# Designing a minibinder for a DUF488 family protein

The target is a DUF488 family protein from Bacillaceae.

Target sequence: MQFLTIGVYGFTEVEFFEALVKNQVDLFIDIRQRRGVRGKKYSFVNSKYLQNKLKELGIQYIHKKELAPTNEIREAQKKADELNRVSKSQRMQLGTVFRDKYILTILDNFELEQLTEKLETQYENAVLFCVESTPKACHRGIIAEKLTQLGYSTRHIIK

Starting binder: SREEFRAVLAELRERYGLSDEVARAMYDINDSERVSFLAEKAMMARFPGDEELVALMKRYNRLRRELRLAQ

Predicted structure:
């Protein structure tokens, strides 16, 4: 089983779903706390529309809210962004405070290998999704590093 | 270990009809993910609900990952 990552910022709707099909994704793992975005530009990743589109493409969908950062963890990154004078969309990398808190309180307490052992009996290519343009700006990158440490093949889908 | 990995493949051959050709392909720890996925789906279709088959495939996949990390 291979694990992929994808964001949405910088993709059109057509490009986003074509990237999933081109990479033979059969499982979509939504790791967002909230499954929607504001405005129309990226509304194609709002949960209802996204799930219907994935169903049309024969891609299974699961939501792993347990892998989402908490509000406390997000606030730590918001403070780091303010100190660095960057917006969420301009952020190229998560700060060390966010990373350390996420690993300690979310990832280390999640039975990731139990999940992946179950999934690899059913799926070949799973994608981890959050909205950020780069995996280094998103907890999907931290999860992908852990999966690599467990011996899984990992790859980032980049526009 | 390599011995355990061969033993799991031998059991899949003997109990679940895994062919010698497919078993040799599945022995490749670096390039067996697709062939092992397809073989597992085929065996599960022939032996639906077989918990021992599921356990053997989980053990195969864990051993493959462990061997890849050790190389």
């Amino acid at each position: 089983m291979q694990f992929l990552t994808i964001g949405v910022y910088g993709f059109t709707e057509v490009e986003f779903f074509e990237a999933l099909v081109k990479n033979q994704v059969d499982l979509f793992i939504d790791i967002r706390q909230r499954r929607g975005v504001r405005g129309k530009k990226y509304s194609f990743v709002n949960s209802k529309y996204l799930q219907n589109k994935l169903k049309e493409l024969g891609i299974q969908y699961i939501h792993k809210k347990e892998l989402a950062p908490t509000n406390e963890i997000r606030e730590a990154q918001k403070k780091a962004d303010e100190l660095n004078r960057v917006s969420k969309s301009q952020r190229m990398q998560l700060g060390t405070v966010f990373r350390d808190k996420y690993i300690l309180t979310i990832l280390d307490n999640f039975e990731l290998e139990q999940l992946t052992e179950k999934l690899e009996t059913q799926y070949e290519n799973a994608v981890l999704f959050c909205v950020e343009s780069t995996p280094k700006a998103c907890h999907r990158g931290i999860i992908a590093e852990k999966l690599t440490q467990l011996g899984y093949s990992t790859r980032h889908i980049i526009k | 270990s390599r011995e355990e990995f061969r033993a799991v493949l031998a059991e899949l051959r003997e109990r679940y009809g895994l062919s010698d050709e497919v078993a040799r392909a599945m022995y490749d720890i670096n390039d067996s993910e697709r062939v092992s996925f397809l073989a597992e789906k085929a065996m599960m279709a022939r032996f639906p609900g077989d918990e021992e088959l599921v356990a053997l495939m989980k053990r195969y996949n864990r051993l493959r990952r462990e061997l890849r990390l050790a190389q």

All structures and binding effects described here are computed, not measured.

## Step 1: Asn61→Glu and Arg64→Met

Both swaps lie in helix 4 of the starting binder, our first baseline, which has no reliable placement on the target. Which is predicted to bind more tightly, variant or baseline?

Result: The baseline. The variant cannot be placed either, so contacts offer no explanation.

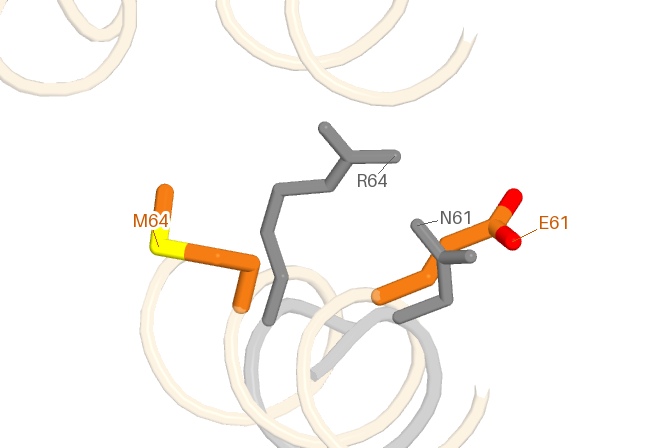
Asn61→Glu and Arg64→Met, with old side chains gray and new ones orange; target residues, blue elsewhere, are too distant to draw. In every panel, a dashed line is a polar contact in that particular model; some don't hold up in repeat predictions, and the text doesn't count them.

## Step 2: Glu40→Lys and Lys58→Arg

Neither Glu40 (helix 3) nor Lys58 (helix 4) has a defined target partner. How do these swaps look for binding?

Result: Promising: predicted binding improves greatly, and both are kept. Lys40 hydrogen-bonds to the backbone of target Glu120, while Arg58 grazes target Glu117, Lys118 and Thr121. Shedding a negative charge may suit this acidic helix, though neither swap is tested alone.

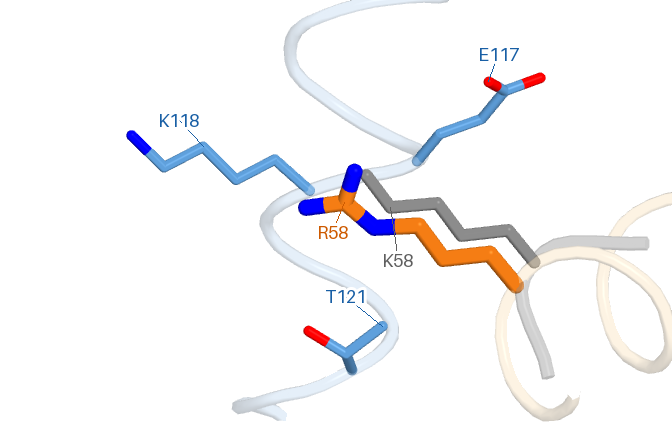
Lys58→Arg beside target Glu117, Lys118 and Thr121.

## Step 3: Lys40→Asn

Lys40 bonds to target Glu120's backbone. How does the asparagine variant compare in affinity?

Result: It is predicted to outperform the baseline and replaces it. Asn40 hydrogen-bonds to target Thr121's backbone instead, perhaps an easier fit for a short, neutral amide.

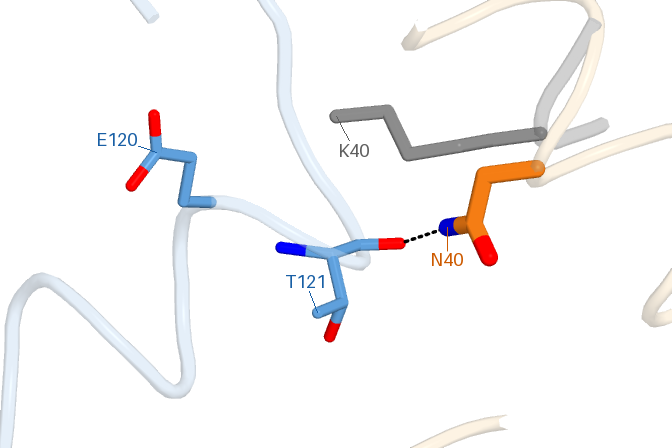
Lys40→Asn with target Glu120 and Thr121.

## Step 4: Arg62→Leu and Arg65→Leu

In helix 4, Arg62 forms a salt bridge with target Glu117. Arg65 bridges target Glu113, Glu117 and Glu120 and contacts Leu150, Gly151 and Tyr152. Do leucines improve recognition?

Result: No, predicted recognition worsens sharply, and the baseline stays. No dependable complex emerges, probably because leucine can neither pair with acids nor offer side-chain hydrogen bonds.

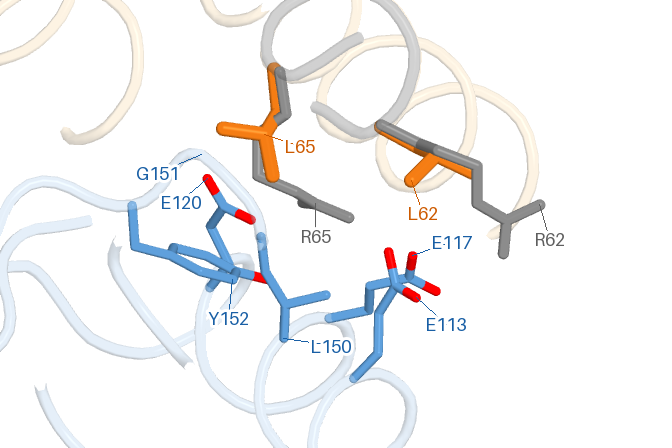
Arg62→Leu and Arg65→Leu near target Glu113, Glu117, Glu120 and Tyr152.

## Step 5: Glu33→Arg and Glu66→Tyr

Glu33 (helix 3) hydrogen-bonds to target Met1's backbone; Glu66 (helix 4) has no lasting contact. How is the favourability of binding affected?

Result: It falls steeply in the prediction, and neither is kept. Arg33 rests against target Met1 and Ser153, and Tyr66 hydrogen-bonds to target Glu113. Binder Arg34 stops packing against target Glu124 and binder Arg64 loses its bridge to target Glu120, suggesting a wider disturbance.

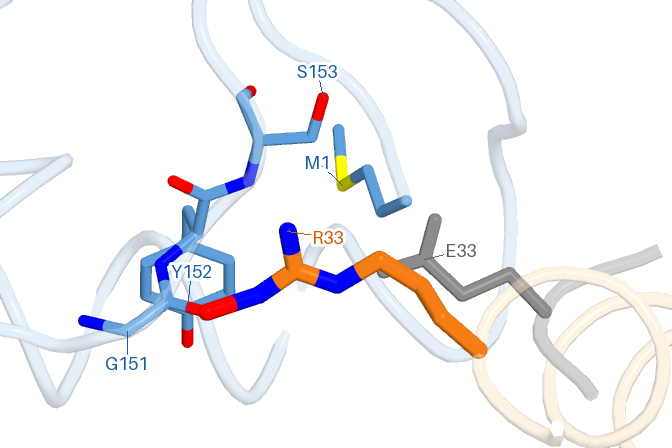
Glu33→Arg near target Met1 and Ser153.

## Step 6: Phe5→Leu and Glu33→Arg

Phe5 (helix 1) has no regular target partner, while Glu33 bonds to target Met1. Which should bind more tightly, variant or baseline?

Result: Neither; their predictions look equivalent, so the baseline stays. Arg33 meets target Met1 and Gln2 and hydrogen-bonds to Asn125, and binder Arg65 adds packing against target Leu150. These gains may offset losing the binder's Arg64 bridge again.

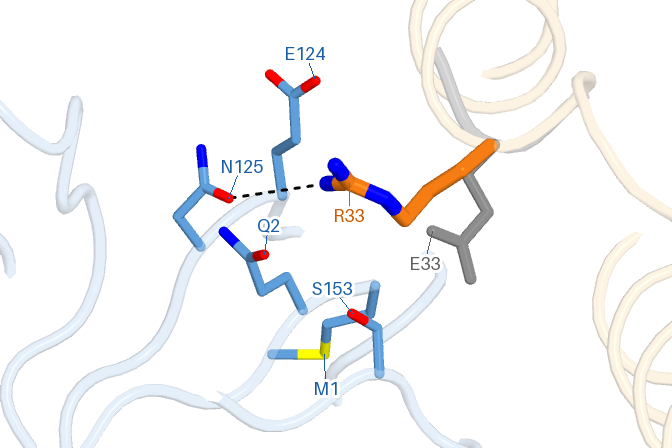
Glu33→Arg with target Met1, Gln2 and Asn125.

## Step 7: Ser19→Pro and Met44→Gln

Ser19, in a binder loop, makes no persistent contact; Met44 (helix 3) brushes target Thr121. How does this pair look?

Result: Unremarkable, with predicted binding about unchanged; neither is kept. Neither new residue steadily engages the target, and binder Arg62 loses its salt bridge at little apparent cost.

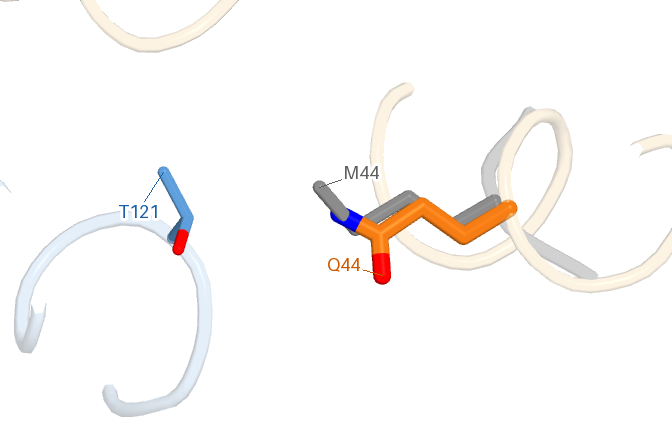
Met44→Gln near target Thr121.

## Step 8: Arg58→Lys and Glu66→Tyr

Arg58 lies against target Lys118, and Glu66 lacks a steady partner. How does the variant's affinity compare?

Result: It is predicted to beat the baseline, and both swaps carry forward. Lys58 packs against target Glu117 and Lys118, binder Arg65 gains packing with target Leu150, and Tyr66 makes no stable contact. Better packing or less negative charge could be responsible.

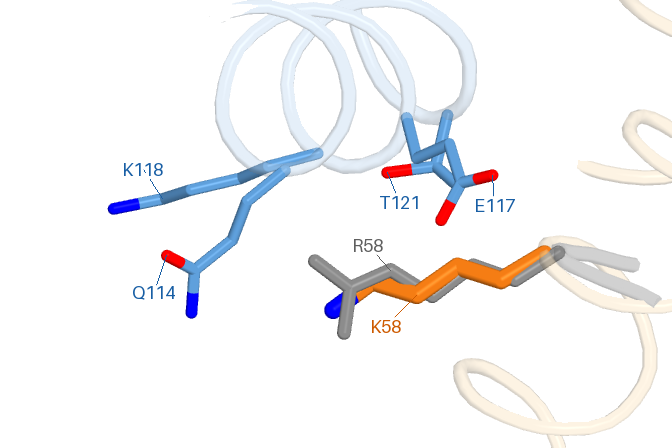
Arg58→Lys beside target Glu117 and Lys118.

## Step 9: Glu33→Arg

Glu33 bonds to target Met1 but sits near the like-charged target Glu120. Does arginine alone improve recognition?

Result: No, modelled recognition is far worse, and Glu33 stays. Arg33 leans on target Met1 and Ser153, while the binder loses Arg34's packing, Asn40's hydrogen bond and Arg64's bridge. Arginine may unsettle its neighbours, although step 6 shows it can be accommodated in another context.

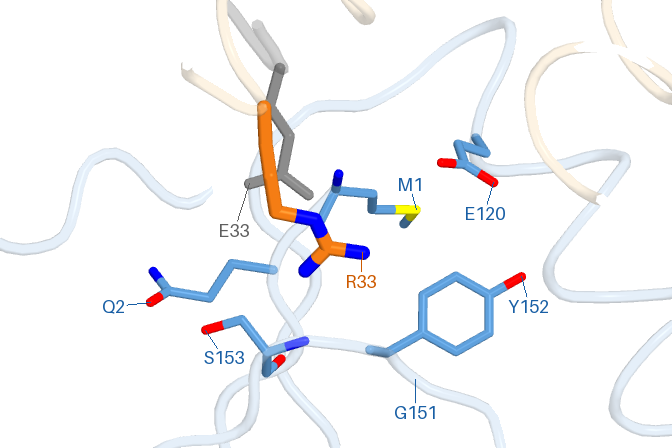
Glu33→Arg with target Met1, Glu120 and Ser153.

## Step 10: Phe37→Ser and Arg62→Glu

Phe37 (helix 3) nestles against target Gln122, Tyr123 and Glu124; Arg62 now only grazes target Glu117. What happens to the favourability of binding?

Result: It is predicted to plunge, and both are dropped. The binder has no clear placement, plausibly from losing the ring, setting an acid beside target Glu117, or both.

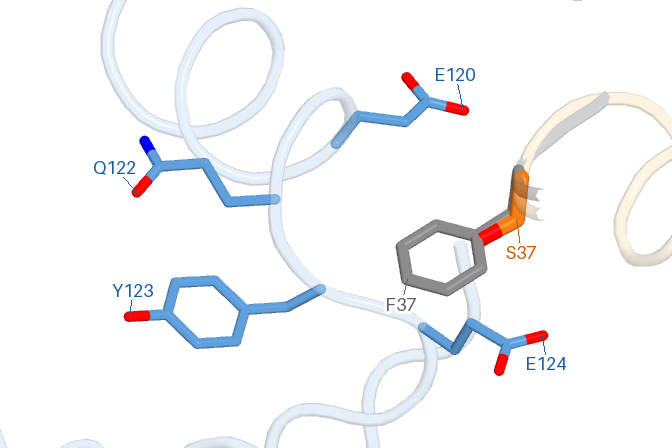
Phe37→Ser near target Gln122, Tyr123 and Glu124.

## Step 11: Arg65→Lys and Leu69→Ile

Arg65 bridges target Glu113 and Glu117 and hydrogen-bonds to target Leu150's backbone and Tyr152. Leu69 (helix 4) rests on target Gly151. Which is expected to bind more tightly, variant or baseline?

Result: The baseline, by far; the variant cannot be reliably positioned. Lysine keeps the charge but may miss arginine's multiple hydrogen bonds, and isoleucine could also contribute.

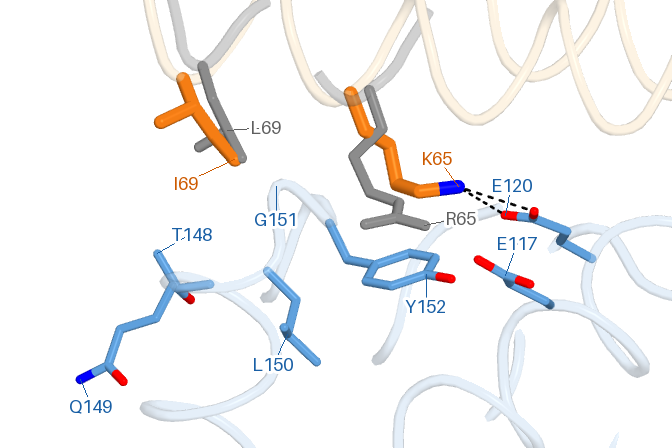
Arg65→Lys and Leu69→Ile near target Glu117, Leu150, Gly151 and Tyr152.

## Step 12: Phe37→Tyr and Arg65→Asn

Phe37 covers target Gln122 through Glu124, and Arg65 links the target's acidic helix to its Tyr152 loop. How do these swaps look?

Result: Poor; predicted binding deteriorates greatly, and neither is kept. No convincing complex forms. Asparagine lacks arginine's reach and charge, which may suffice to explain this, so tyrosine's own effect is unknown.

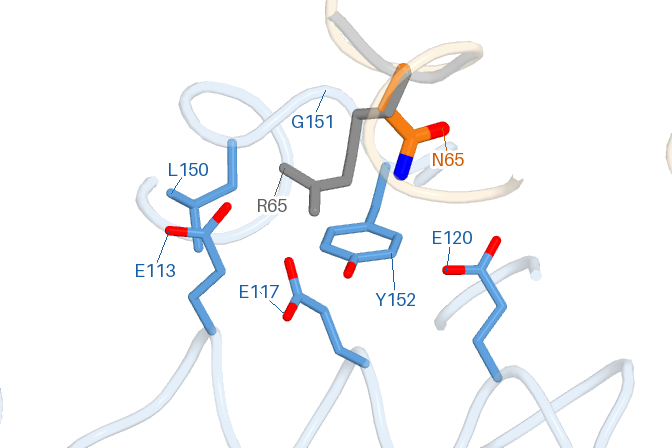
Arg65→Asn near target Glu113, Glu117 and Tyr152.

## Step 13: Asn40→Tyr and Arg62→Lys

Asn40 bonds to target Thr121's backbone, and Arg62 skims target Glu117. How does affinity compare after these swaps?

Result: It is predicted to fall far short of the baseline, which stays. Lys62 still skims Glu117, but Tyr40 trades the hydrogen bond for packing, and binder Glu33 loses its bond to target Met1. Despite new contacts elsewhere, the bulky ring may displace helix 3.

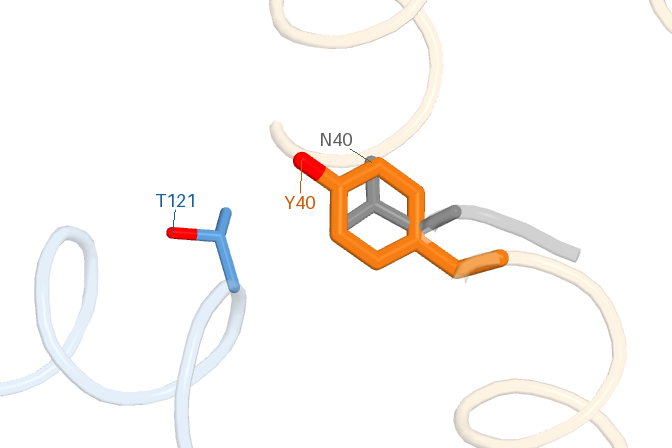
Asn40→Tyr beside target Thr121.

## Step 14: Phe37→Ile and Arg68→Pro

Phe37 lies over target Gln122 through Glu124; Arg68 (helix 4) just reaches target Gly151. Do these swaps improve recognition?

Result: No, predicted recognition is much worse, with no trustworthy placement, and both are discarded. Isoleucine lacks a flat ring and proline can break a helix, so either could be responsible.

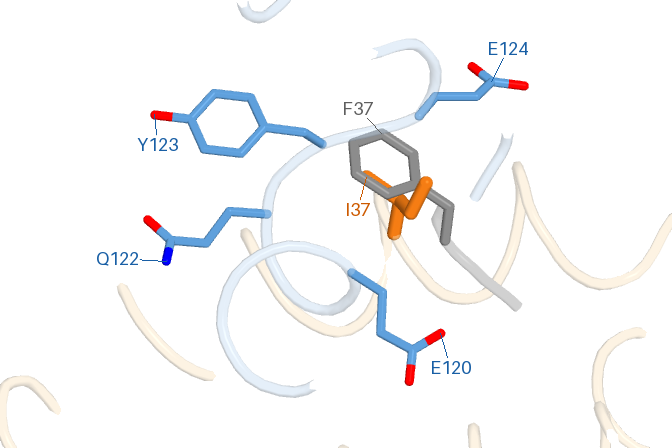
Phe37→Ile near target Gln122, Tyr123 and Glu124.

## Step 15: Glu33→Ile and Val54→Gln

Glu33 bonds to target Met1, and Val54 (helix 4) lightly touches target Thr121. How does the favourability of binding change?

Result: It drops greatly in the prediction, so the baseline stays. Ile33 packs against target Met1 and Gln2, and Gln54 has no steady partner. The binder's Asn40 bond and Arg64 bridge vanish as in step 9, hinting that Glu33 helps align the interface.

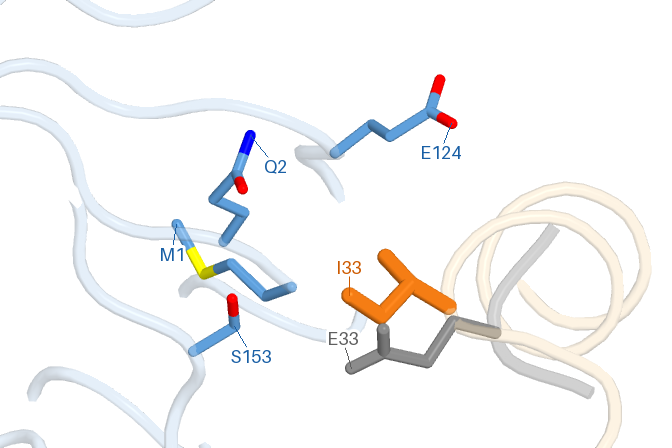
Glu33→Ile with target Met1 and Gln2.

## Step 16: Met44→Gln and Met57→Ile

Met44 (helix 3) and Met57 (helix 4) both brush target Thr121. Which is predicted to bind more tightly, variant or baseline?

Result: The variant, which becomes the baseline. Gln44 takes over binder Asn40's hydrogen bond to the Thr121 backbone, and Ile57 packs against that same residue. Gln44 brings no gain in step 7, so it may depend on Ile57 or the intervening swaps.

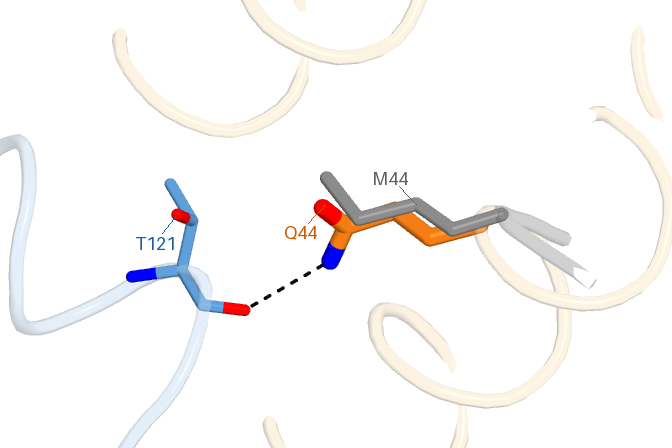
Met44→Gln beside target Thr121.

## Step 17: Phe37→Leu and Leu69→Met

Phe37 sits against target Gln122 through Glu124, and Leu69 against target Gly151. How do these hydrophobic replacements look?

Result: Poor; computed binding is far weaker, and neither is kept. The binder's position becomes uncertain. Hydrophobicity alone may not replace the ring, though Met69 could share the blame.

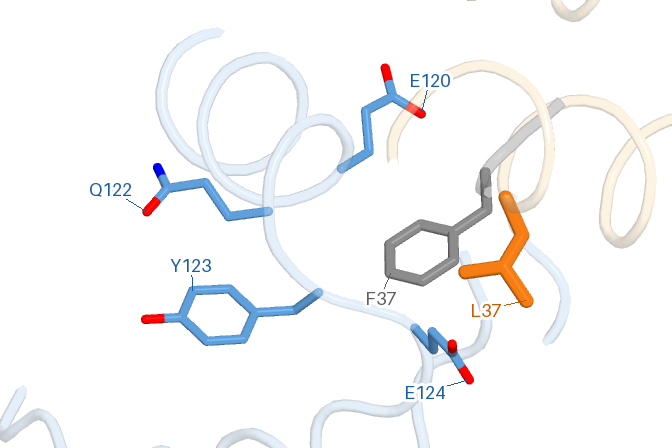
Phe37→Leu near target Gln122, Tyr123 and Glu124.

## Step 18: Arg62→Lys and Tyr66→Lys

In this baseline, Arg62 bridges target Glu117 and Tyr66 hydrogen-bonds to target Glu113. How does the variant's affinity compare?

Result: It is predicted to match the baseline closely and is not adopted. Lys62 preserves the bridge, while Lys66 makes no lasting contact, suggesting the tyrosine's bond is dispensable.

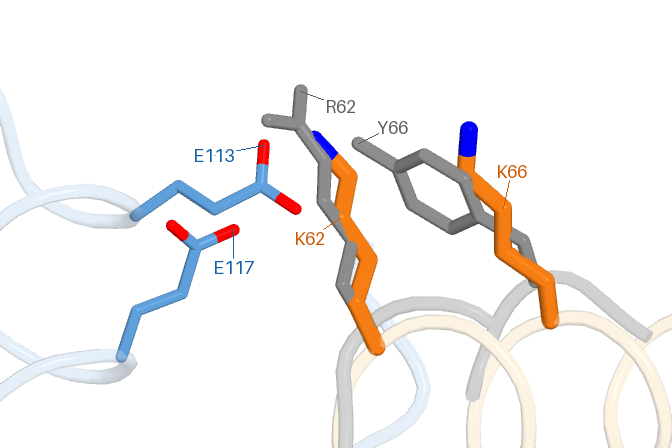
Arg62→Lys and Tyr66→Lys with target Glu113 and Glu117.

## Step 19: Met43→Leu

Met43 (helix 3) has no consistent target contact. Does leucine improve recognition?

Result: No; predicted recognition is essentially unaffected, and Met43 stays. Leu43 also lacks a partner, which probably explains the indifference.

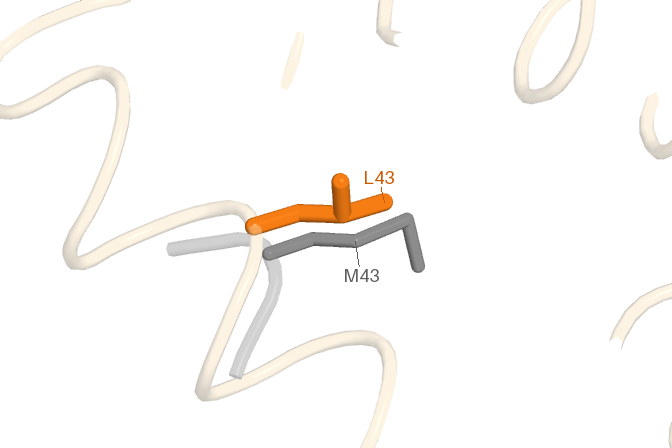
Met43→Leu, with no target residue near enough to draw.

## The final design

The best design carries Glu40→Asn, Met44→Gln, Met57→Ile and Glu66→Tyr, with position 58 back to lysine. It has a confidently modelled interface and is predicted to bind far better than the start.

Final binder: SREEFRAVLAELRERYGLSDEVARAMYDINDSERVSFLANKAMQARFPGDEELVALIKRYNRLRRYLRLAQ

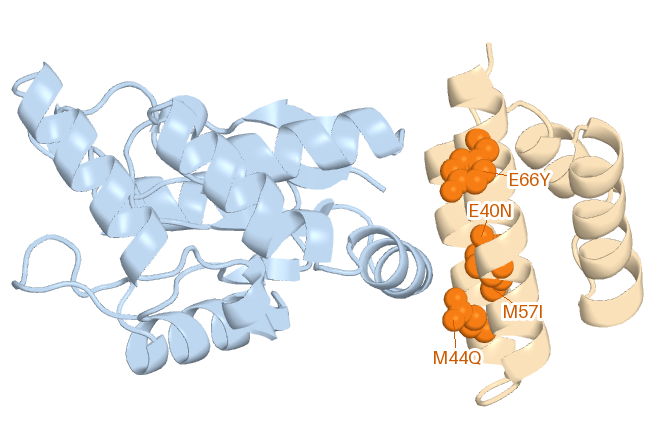
The final complex, with the target pale blue, the binder pale orange and side chains changed from the start as orange spheres.

## What does this target want from a binder?

The predictions favor positive charge along binder helix 4, facing target Glu113, Glu117 and Glu120. Arg65 appears central, combining salt bridges with hydrogen bonds to target Leu150 and Tyr152. Binder Arg64 and either arginine or lysine at 62 add bridges, while Lys58 and Leu69 supply packing.

On binder helix 3, they favor Phe37 against target Gln122 through Glu124 and Glu33 at target Met1's backbone. Binder Arg34 pairs with target Glu124, and binder Lys41 bonds to target Gln122's backbone. Around target Thr121, the preferred combination is amides at 40 and 44 with a compact hydrophobic residue at 57.

The predictions discourage replacing Phe37 or Arg65, although each is only ever changed alongside another residue. Arginine or isoleucine at 33, tyrosine at 40, and added acids or proline in helix 4 also look risky.